The target was a DUF4258 domain-containing protein from an unclassified Hyphomicrobium.

Target sequence: MEQTTFKAICELIAQRKVRVSAHAFARCSKRGILTTEVIFGAAVGSPIEDYPDYHVGPAVLVLQYDGTNLPIHALWGLEKGTTEPAVLVTVYRPDRDEWTPDFRTRRR

Starting nanobody, numbered sequentially along the chain: QVQLVESGGGSVQAGGSLRLSCAASGSISGLFLVGWFRQAPGKEREGVAALDTLTGRTYYADSVKGRFTVSLDNAKNTVYLQMNSLKPEDTALYYCAAADSLTRRWDVPEKYDYWGQGTQVTVSA

A model of the two together, with the target as the first chain:
Amino acid sequence: MEQTTFKAICELIAQRKVRVSAHAFARCSKRGILTTEVIFGAAVGSPIEDYPDYHVGPAVLVLQYDGTNLPIHALWGLEKGTTEPAVLVTVYRPDRDEWTPDFRTRRR
Amino acid sequence: QVQLVESGGGSVQAGGSLRLSCAASGSISGLFLVGWFRQAPGKEREGVAALDTLTGRTYYADSVKGRFTVSLDNAKNTVYLQMNSLKPEDTALYYCAAADSLTRRWDVPEKYDYWGQGTQVTVSA
Repeated sequence: MEQTTFKAICELIAQRKVRVSAHAFARCSKRGILTTEVIFGAAVGSPIEDYPDYHVGPAVLVLQYDGTNLPIHALWGLEKGTTEPAVLVTVYRPDRDEWTPDFRTRRR
Repeated sequence: QVQLVESGGGSVQAGGSLRLSCAASGSISGLFLVGWFRQAPGKEREGVAALDTLTGRTYYADSVKGRFTVSLDNAKNTVYLQMNSLKPEDTALYYCAAADSLTRRWDVPEKYDYWGQGTQVTVSA
């Protein structure tokens, strides 16, 4: 049985083994997104895309909702060759012209 | 903040080759799409090629497919555009651009957050 990147990320978050990258912190500030909401929202989020071959390390795109129930996409990863911490790589608000109305699938 | 610096432009005869470089510095870990655009006098800026850094997928305008190749050197944080079989209609100011979102609209300038100042490519008959 293969363990998904998302499962590993959630386990690490539960252990408080989390790092917010400088880029993600800056993007959250610019976009009005609280990093604490992203961290604690991940476990109830939905993994929507996997990037197992990302050169920095495996990553997963997760659909989450912020404290005002607005959709966000959070890119979570693990650095290549490591088992911890879970890294918040970036966060953005999904664009309706690229994503279906449920924000789970890219438009054709 | 991200800075993009293009280099490698110049003059070449038709049929020749050039390699453009786009060196990225600053907060580059969040750049997920890097693209090349060009603009000739009197024309709109158009997408040439792009590379998705998460998946390695590449994109090309129909006018350059088979002649141009985009690639990434992670160690140098540099994206290259290899331009072969150059034609006079390839003459333009070439721009490097990067997006900090996971957009697949690679040829839409408005999806890109950072831009270089451009490098001139001139192809003579």

Every structure and binding effect described here is a computational prediction, not a measurement.

Round 1 made four substitutions in the nanobody: S29→L and F32→H in CDR1, L54→N in CDR2 and R105→K in CDR3. Computed binding went down sharply, and the starting design was kept. The binder's F32 had rested against target L75, V89 and T90, whereas histidine only grazed target Y54. Asparagine at 54 lost target Y51, and lysine at 105 lost a hydrogen bond to the backbone of target D97. Putting polar groups against a largely hydrophobic surface probably contributed, though no substitution was tested alone.

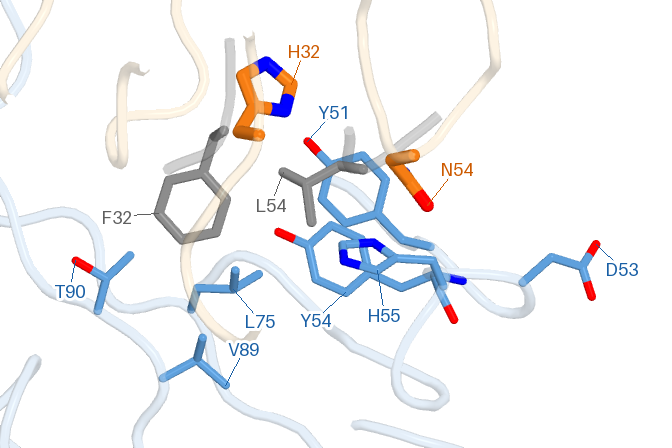
L54→N and F32→H near target Y51, Y54, L75, V89 and T90, with old side chains in gray, new ones in orange and target residues in blue. Only one of the repeated predictions is pictured each time, with dashes for its possible hydrogen bonds; the text goes by what most predictions agree on, which may be fewer bonds.

Round 2 combined G30→Y in CDR1 with W106→F in CDR3. The pair was predicted to boost binding and was carried forward. Glycine, having no side chain, had hardly reached target H23, while tyrosine lay against both H23 and V89. The binder's S29 also gained contacts with target Y54 and H55. Neither ring at binder position 106 touched the target consistently, so the visible gains were in CDR1, but the credit could not be divided.

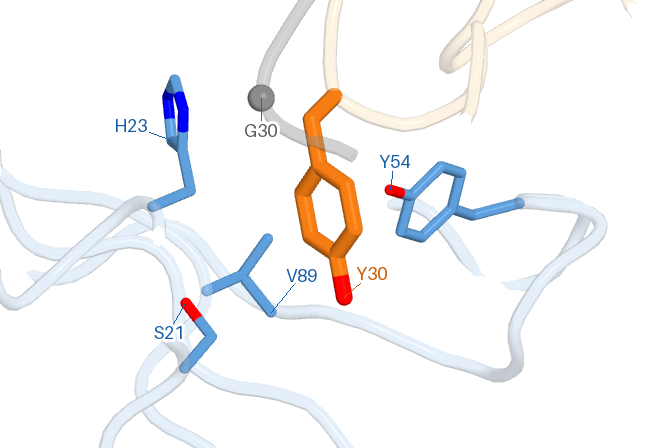
G30→Y beside target S21, H23, Y54 and V89.

Round 3 introduced Y30→F, T55→S, L102→I and R104→S. This variant ranked better and became the best design so far. The binder's R104 had formed a salt bridge with target E49 but had also placed its positive charge beside target R106. Serine hydrogen-bonded to R106 instead and kept the backbone hydrogen bond to target E98, so relief of repulsion was a plausible part of the gain. F30 added contact with target S21, and S55 stayed against target Y51. I102 kept target Y92 and reached L75, but gave up Y51, L61 and a backbone bond to R106.

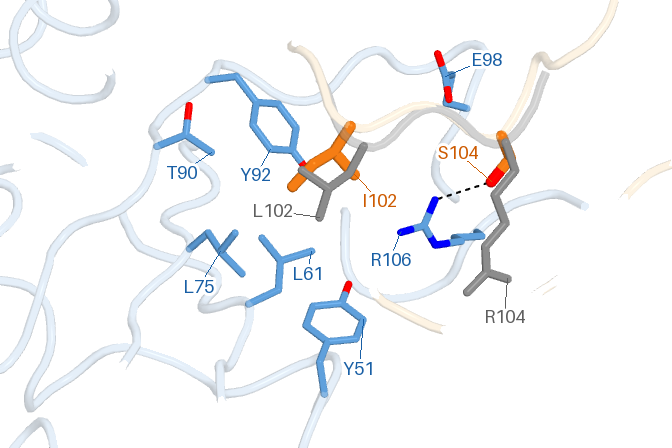
L102→I and R104→S among target Y51, L61, L75, Y92, E98 and R106.

In round 4 the only substitution was R105→N in CDR3. Computed binding went up, and the variant became the best design so far. Arginine had leaned on target E98 while sitting close to the like charge of target R108. Asparagine kept that E98 contact and hydrogen-bonded to E98, R108 and the backbone of target D97. The binder's K111 also recovered a salt bridge with D97. A neutral amide can both donate and accept hydrogen bonds, which likely suited this mix of acidic and basic neighbors.

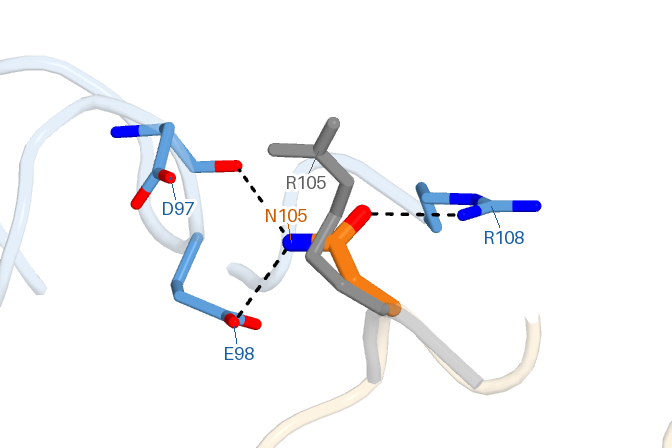
R105→N beside target D97, E98 and R108.

Round 5 tried F106→Y in CDR3. The ranking hardly moved, so phenylalanine stayed. By now the binder's F106 lay against target R108, and tyrosine did the same, its hydroxyl apparently adding nothing useful.

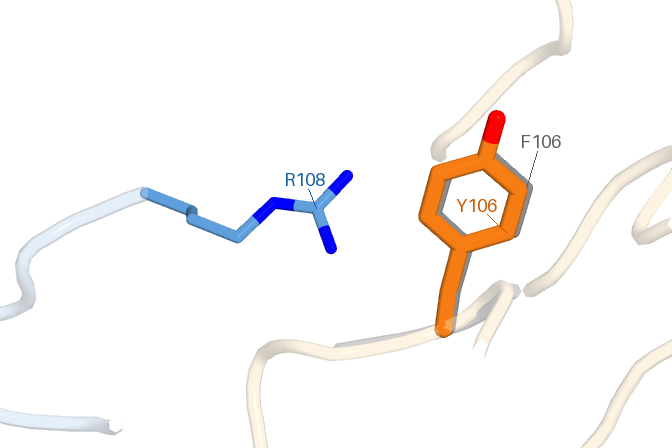
F106→Y next to target R108.

Round 6 paired F30→S with T103→S. Computed binding held about level, and neither was adopted. Serine at 30 kept target H23 but lost S21 and V89, while the binder's F32 picked up V89, perhaps compensating. Serine at 103 preserved threonine's hydrogen bond to target E98. The ring at 30 thus seemed dispensable in this setting.

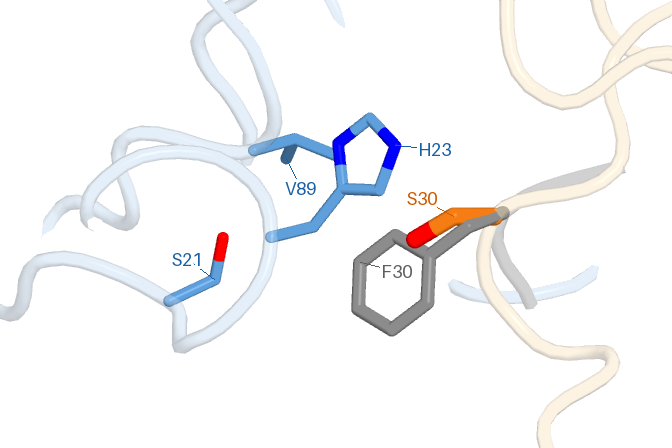
F30→S near target S21, H23 and V89.

Round 7 tested L54→M in CDR2. It ranked about the same as the best design so far, which was retained. Methionine touched the same target residues as leucine, Y51, Y54 and L75, suggesting that another hydrophobic side chain with enough reach could fill this spot. A new hydrogen bond from the binder's S101 to target R27 brought no evident benefit.

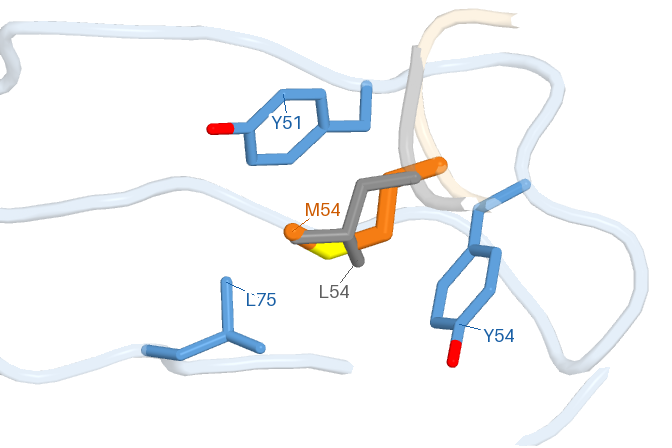
L54→M against target Y51, Y54 and L75.

Round 8 brought together F30→S, R57→H, I102→L and N105→R. The set was predicted to diminish binding greatly and was dropped. In CDR2, the binder's R57 had hydrogen-bonded to the backbone of target R108, and histidine made no lasting contact. Arginine at 105 traded asparagine's hydrogen bonds for a salt bridge with target D97. The binder's S104 and D107 also lost their links to target R106 and R108, respectively. Leucine at 102 added target L61, but the weakened polar network probably outweighed that.

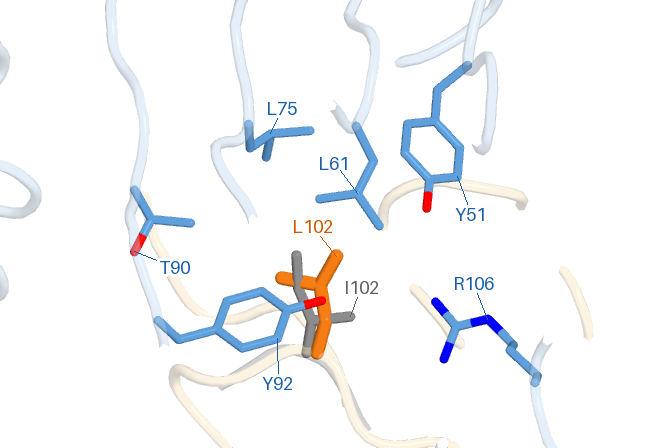
I102→L among target Y51, L61, L75 and Y92.

Round 9 made S29→N, S55→K, R57→K and S104→R. The variant ranked far worse and was set aside. N29 and K55 preserved their predecessors' contacts, but lysine at 57 lost the bond to the backbone of target R108. Arginine at 104 again put a positive charge beside target R106, and serine's hydrogen bonds to R106 and E98 disappeared. Either of these changes could have contributed to the drop.

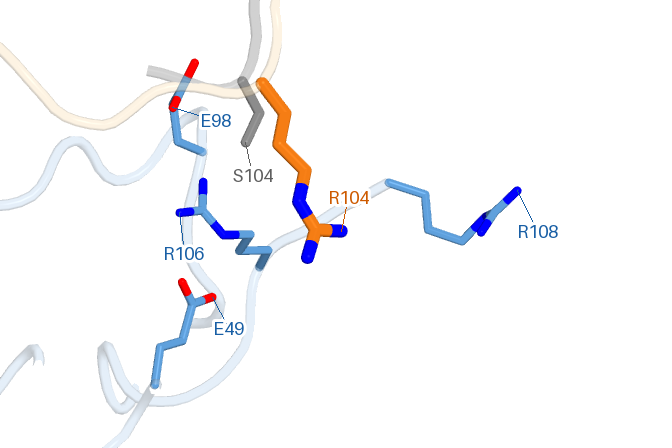
S104→R near target E49, E98, R106 and R108.

With R57→W, I102→Y, N105→K and K111→R in round 10, computed binding fell steeply, and the variant was discarded. No reliable binding arrangement emerged, so the new contacts were unknown. The replaced residues had engaged target Y92, D97, E98 and R108. Crowding by the two larger rings was one possible cause.

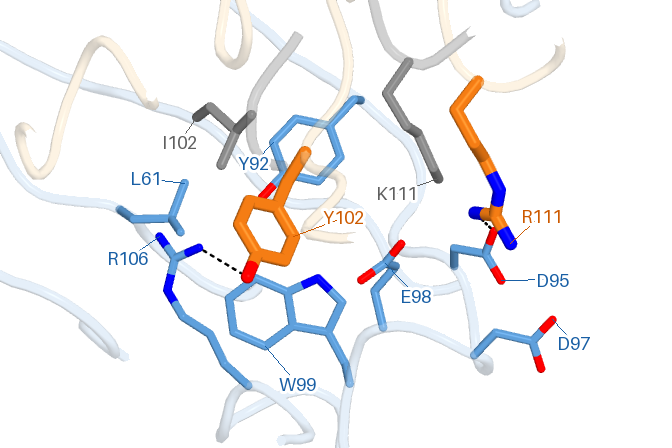
I102→Y and K111→R near target L61, Y92, D95, D97 and E98.

Round 11 made the single substitution L54→V. It was predicted to diminish binding substantially, and leucine stayed. Valine still met target Y51 and Y54 but no longer reached L75. The binder's F32 lost L75 as well, and its N105 and K111 lost their bonds to target D97. Since methionine had been tolerated, the position seemed to need length as well as hydrophobicity, with a shorter, branched side chain unsettling contacts well beyond its own.

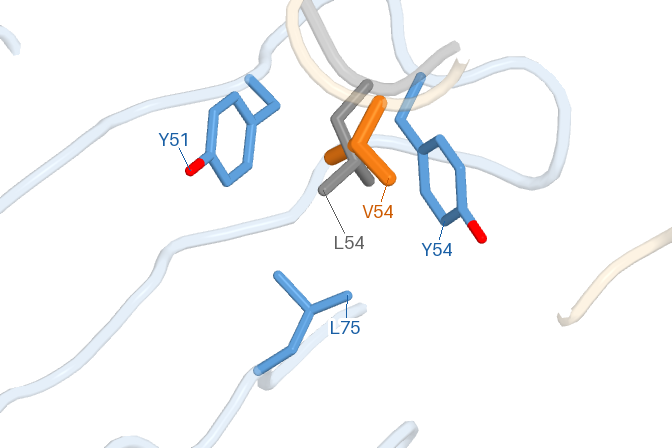
L54→V beside target Y51, Y54 and L75.

Round 12 combined S55→W in CDR2 with S104→E in CDR3. The pair ranked much worse and was not kept. The two serines had lain against target Y51 and hydrogen-bonded to target E98 and R106, respectively, but the variant could not be placed on the target with confidence. Tryptophan may have been too bulky, or glutamate may have been repelled by E98.

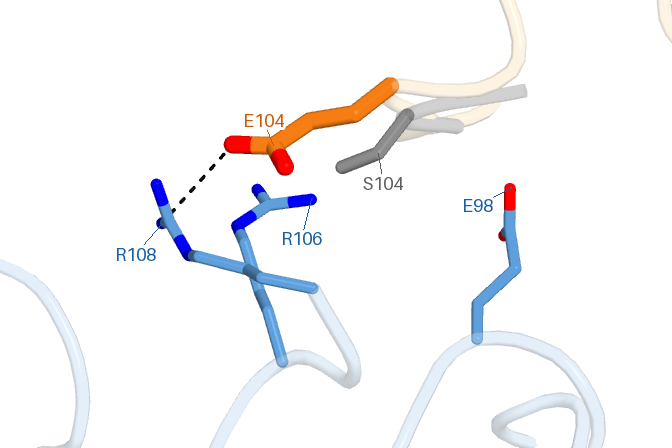
S104→E near target E98, R106 and R108.

In round 13, R57→K was paired with N105→R. Computed binding went down, so the best design so far stood. Lysine kept the charge at 57 but not the hydrogen bond to the backbone of target R108. Arginine at 105 still touched target E98 without any of asparagine's hydrogen bonds, and the binder's D107 lost its salt bridge with R108. Undoing round 4 probably accounted for at least part of the decline.

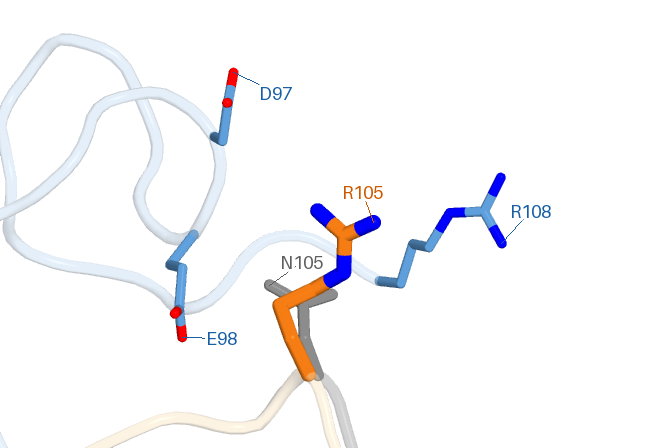
N105→R beside target D97, E98 and R108.

Round 14 applied F30→S, S55→T, S104→R and N105→R. A large fall in computed binding followed, and none was adopted. T55 stayed against target Y51, while S30 only brushed the target. R104 sat beside the like charge of target R106, and R105 lacked asparagine's hydrogen bonds. The binder's R57 and D107 both let go of target R108. Two extra positive charges near the target's arginines were a likely burden, though they were not isolated.

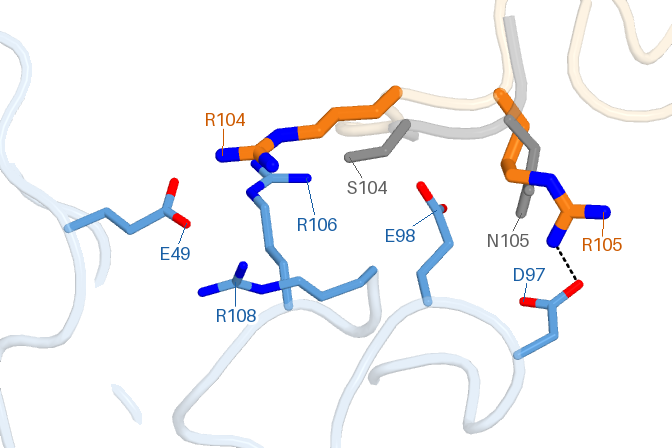
S104→R and N105→R near target E49, D97, E98, R106 and R108.

Round 15 tried F30→S, D52→N, N105→R and F106→W. This combination ranked far worse and was dropped. In CDR2, the binder's D52 had only skimmed target R106, and asparagine made no regular contact. Tryptophan lost phenylalanine's contact with target R108, and arginine at 105 again gave up the amide's hydrogen bonds. The binder's R57, S104 and K111 lost bonds too, suggesting a general loosening around the target's C-terminal region.

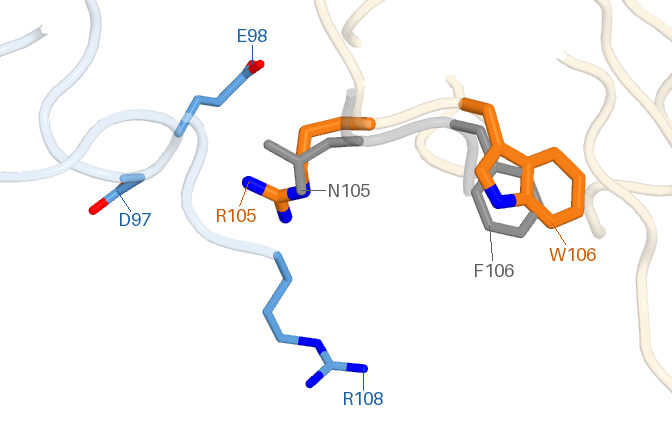
N105→R and F106→W near target D97, E98 and R108.

Round 16 removed a CDR3 side chain with S101→G. Computed binding was essentially unchanged, and serine was retained. It had made only glancing contact with target R27, so glycine, which made no persistent contact, apparently had little to lose.

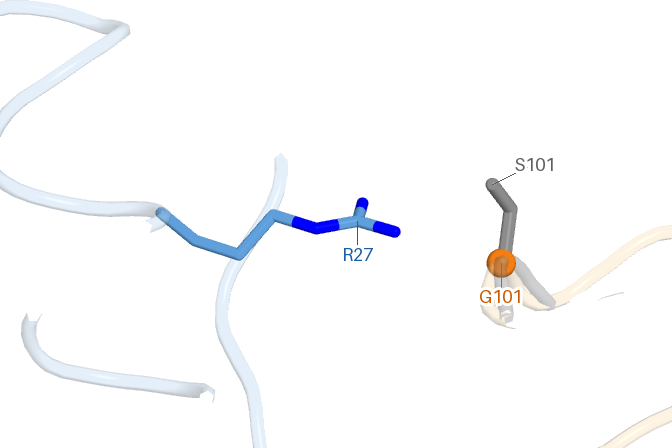
S101→G near target R27.

Round 17 introduced F30→Y, S55→W, S101→W and F106→D. Together they were predicted to diminish binding severely and were not carried forward. The modelled complex was too uncertain for its contacts to explain the result. Tyrosine at 30 had been accommodated in round 2, which made the two bulky tryptophans, or the loss of the ring beside target R108, more plausible causes.

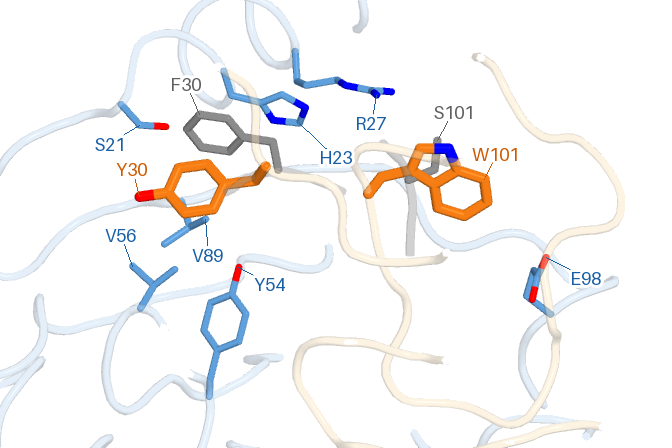
F30→Y and S101→W laid onto the earlier design's pose, near target S21, H23, R27 and V89.

Round 18 reversed a CDR2 charge with R57→E. Computed binding went down steeply, so arginine stayed. Glutamate lost the hydrogen bond to the backbone of target R108 and found no stable partner. The binder's D107 also lost R108, while its N105 and K111 lost their bonds to target D97. Arginine's long, hydrogen-donating side chain seemed to help hold this network together. Even lysine had failed to reproduce its bond, so positive charge alone was probably not enough.

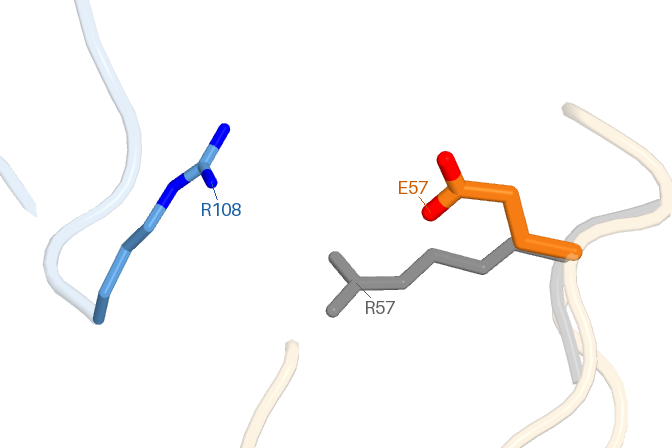
R57→E near target R108.

Round 19 made F32→M, D100→E, S104→Y and D107→E. The variant ranked much worse and was discarded. Methionine kept target L75 but lost T90. Glutamate at 100 preserved the salt bridge with target R27, though not aspartate's backbone hydrogen bonds. Tyrosine lay against target E98 and R108 but lost serine's bond to R106, and E107 no longer paired with R108. The longer side chains may have spoiled the spacing of these polar contacts.

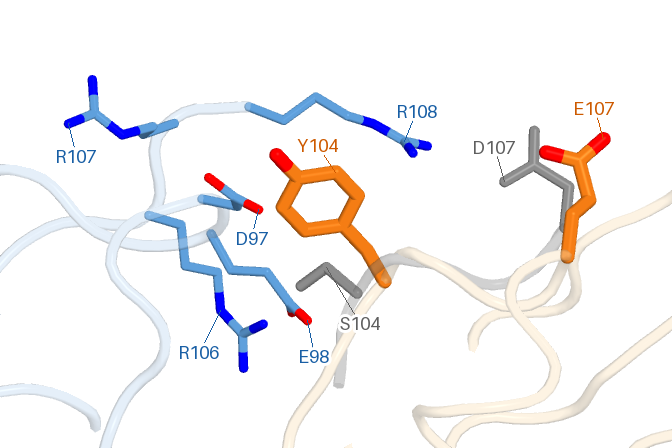
S104→Y and D107→E near target D97, E98, R106 and R108.

The best design overall came from round 4. It ranked far better than the start and had a confidently predicted interface, carrying G30→F, T55→S, L102→I, R104→S, R105→N and W106→F.

Final sequence: QVQLVESGGGSVQAGGSLRLSCAASGSISFLFLVGWFRQAPGKEREGVAALDTLSGRTYYADSVKGRFTVSLDNAKNTVYLQMNSLKPEDTALYYCAAADSITSNFDVPEKYDYWGQGTQVTVSA

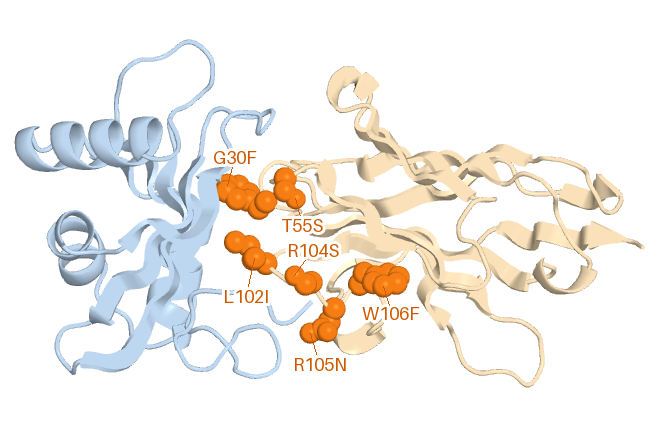
The whole final complex, with the target in pale blue, the binder in pale orange and side chains that differ from the start as orange spheres.

Taken together, the predictions favored hydrophobic cover for one part of this target and well-spaced polar contacts for another. Against target Y51, Y54 and L75, binder position 54 needed the reach of leucine or methionine, and valine was costly. Binder F32 covered target L75 and T90, and I102 met target Y92. F30 lay over target S21, H23 and V89, although serine could be tolerated there.

Around target D97, E98, R106 and R108, the clearest single-substitution evidence favored arginine at binder position 57 and neutral asparagine at 105. The network also used a small serine at 104, a hydroxyl at 103, an aromatic ring at 106 and salt bridges from D107 and K111, while binder D100 paired with target R27. Binder positions 101 and 106 accepted glycine and tyrosine, respectively, with little predicted effect.

The predictions argued against shortening the side chain at binder position 54, replacing R57 or restoring arginine at 105. They also disfavored charged or bulky residues at 104, tryptophan at 55 and polar replacements at 32 and 54, though that evidence came only from combined substitutions.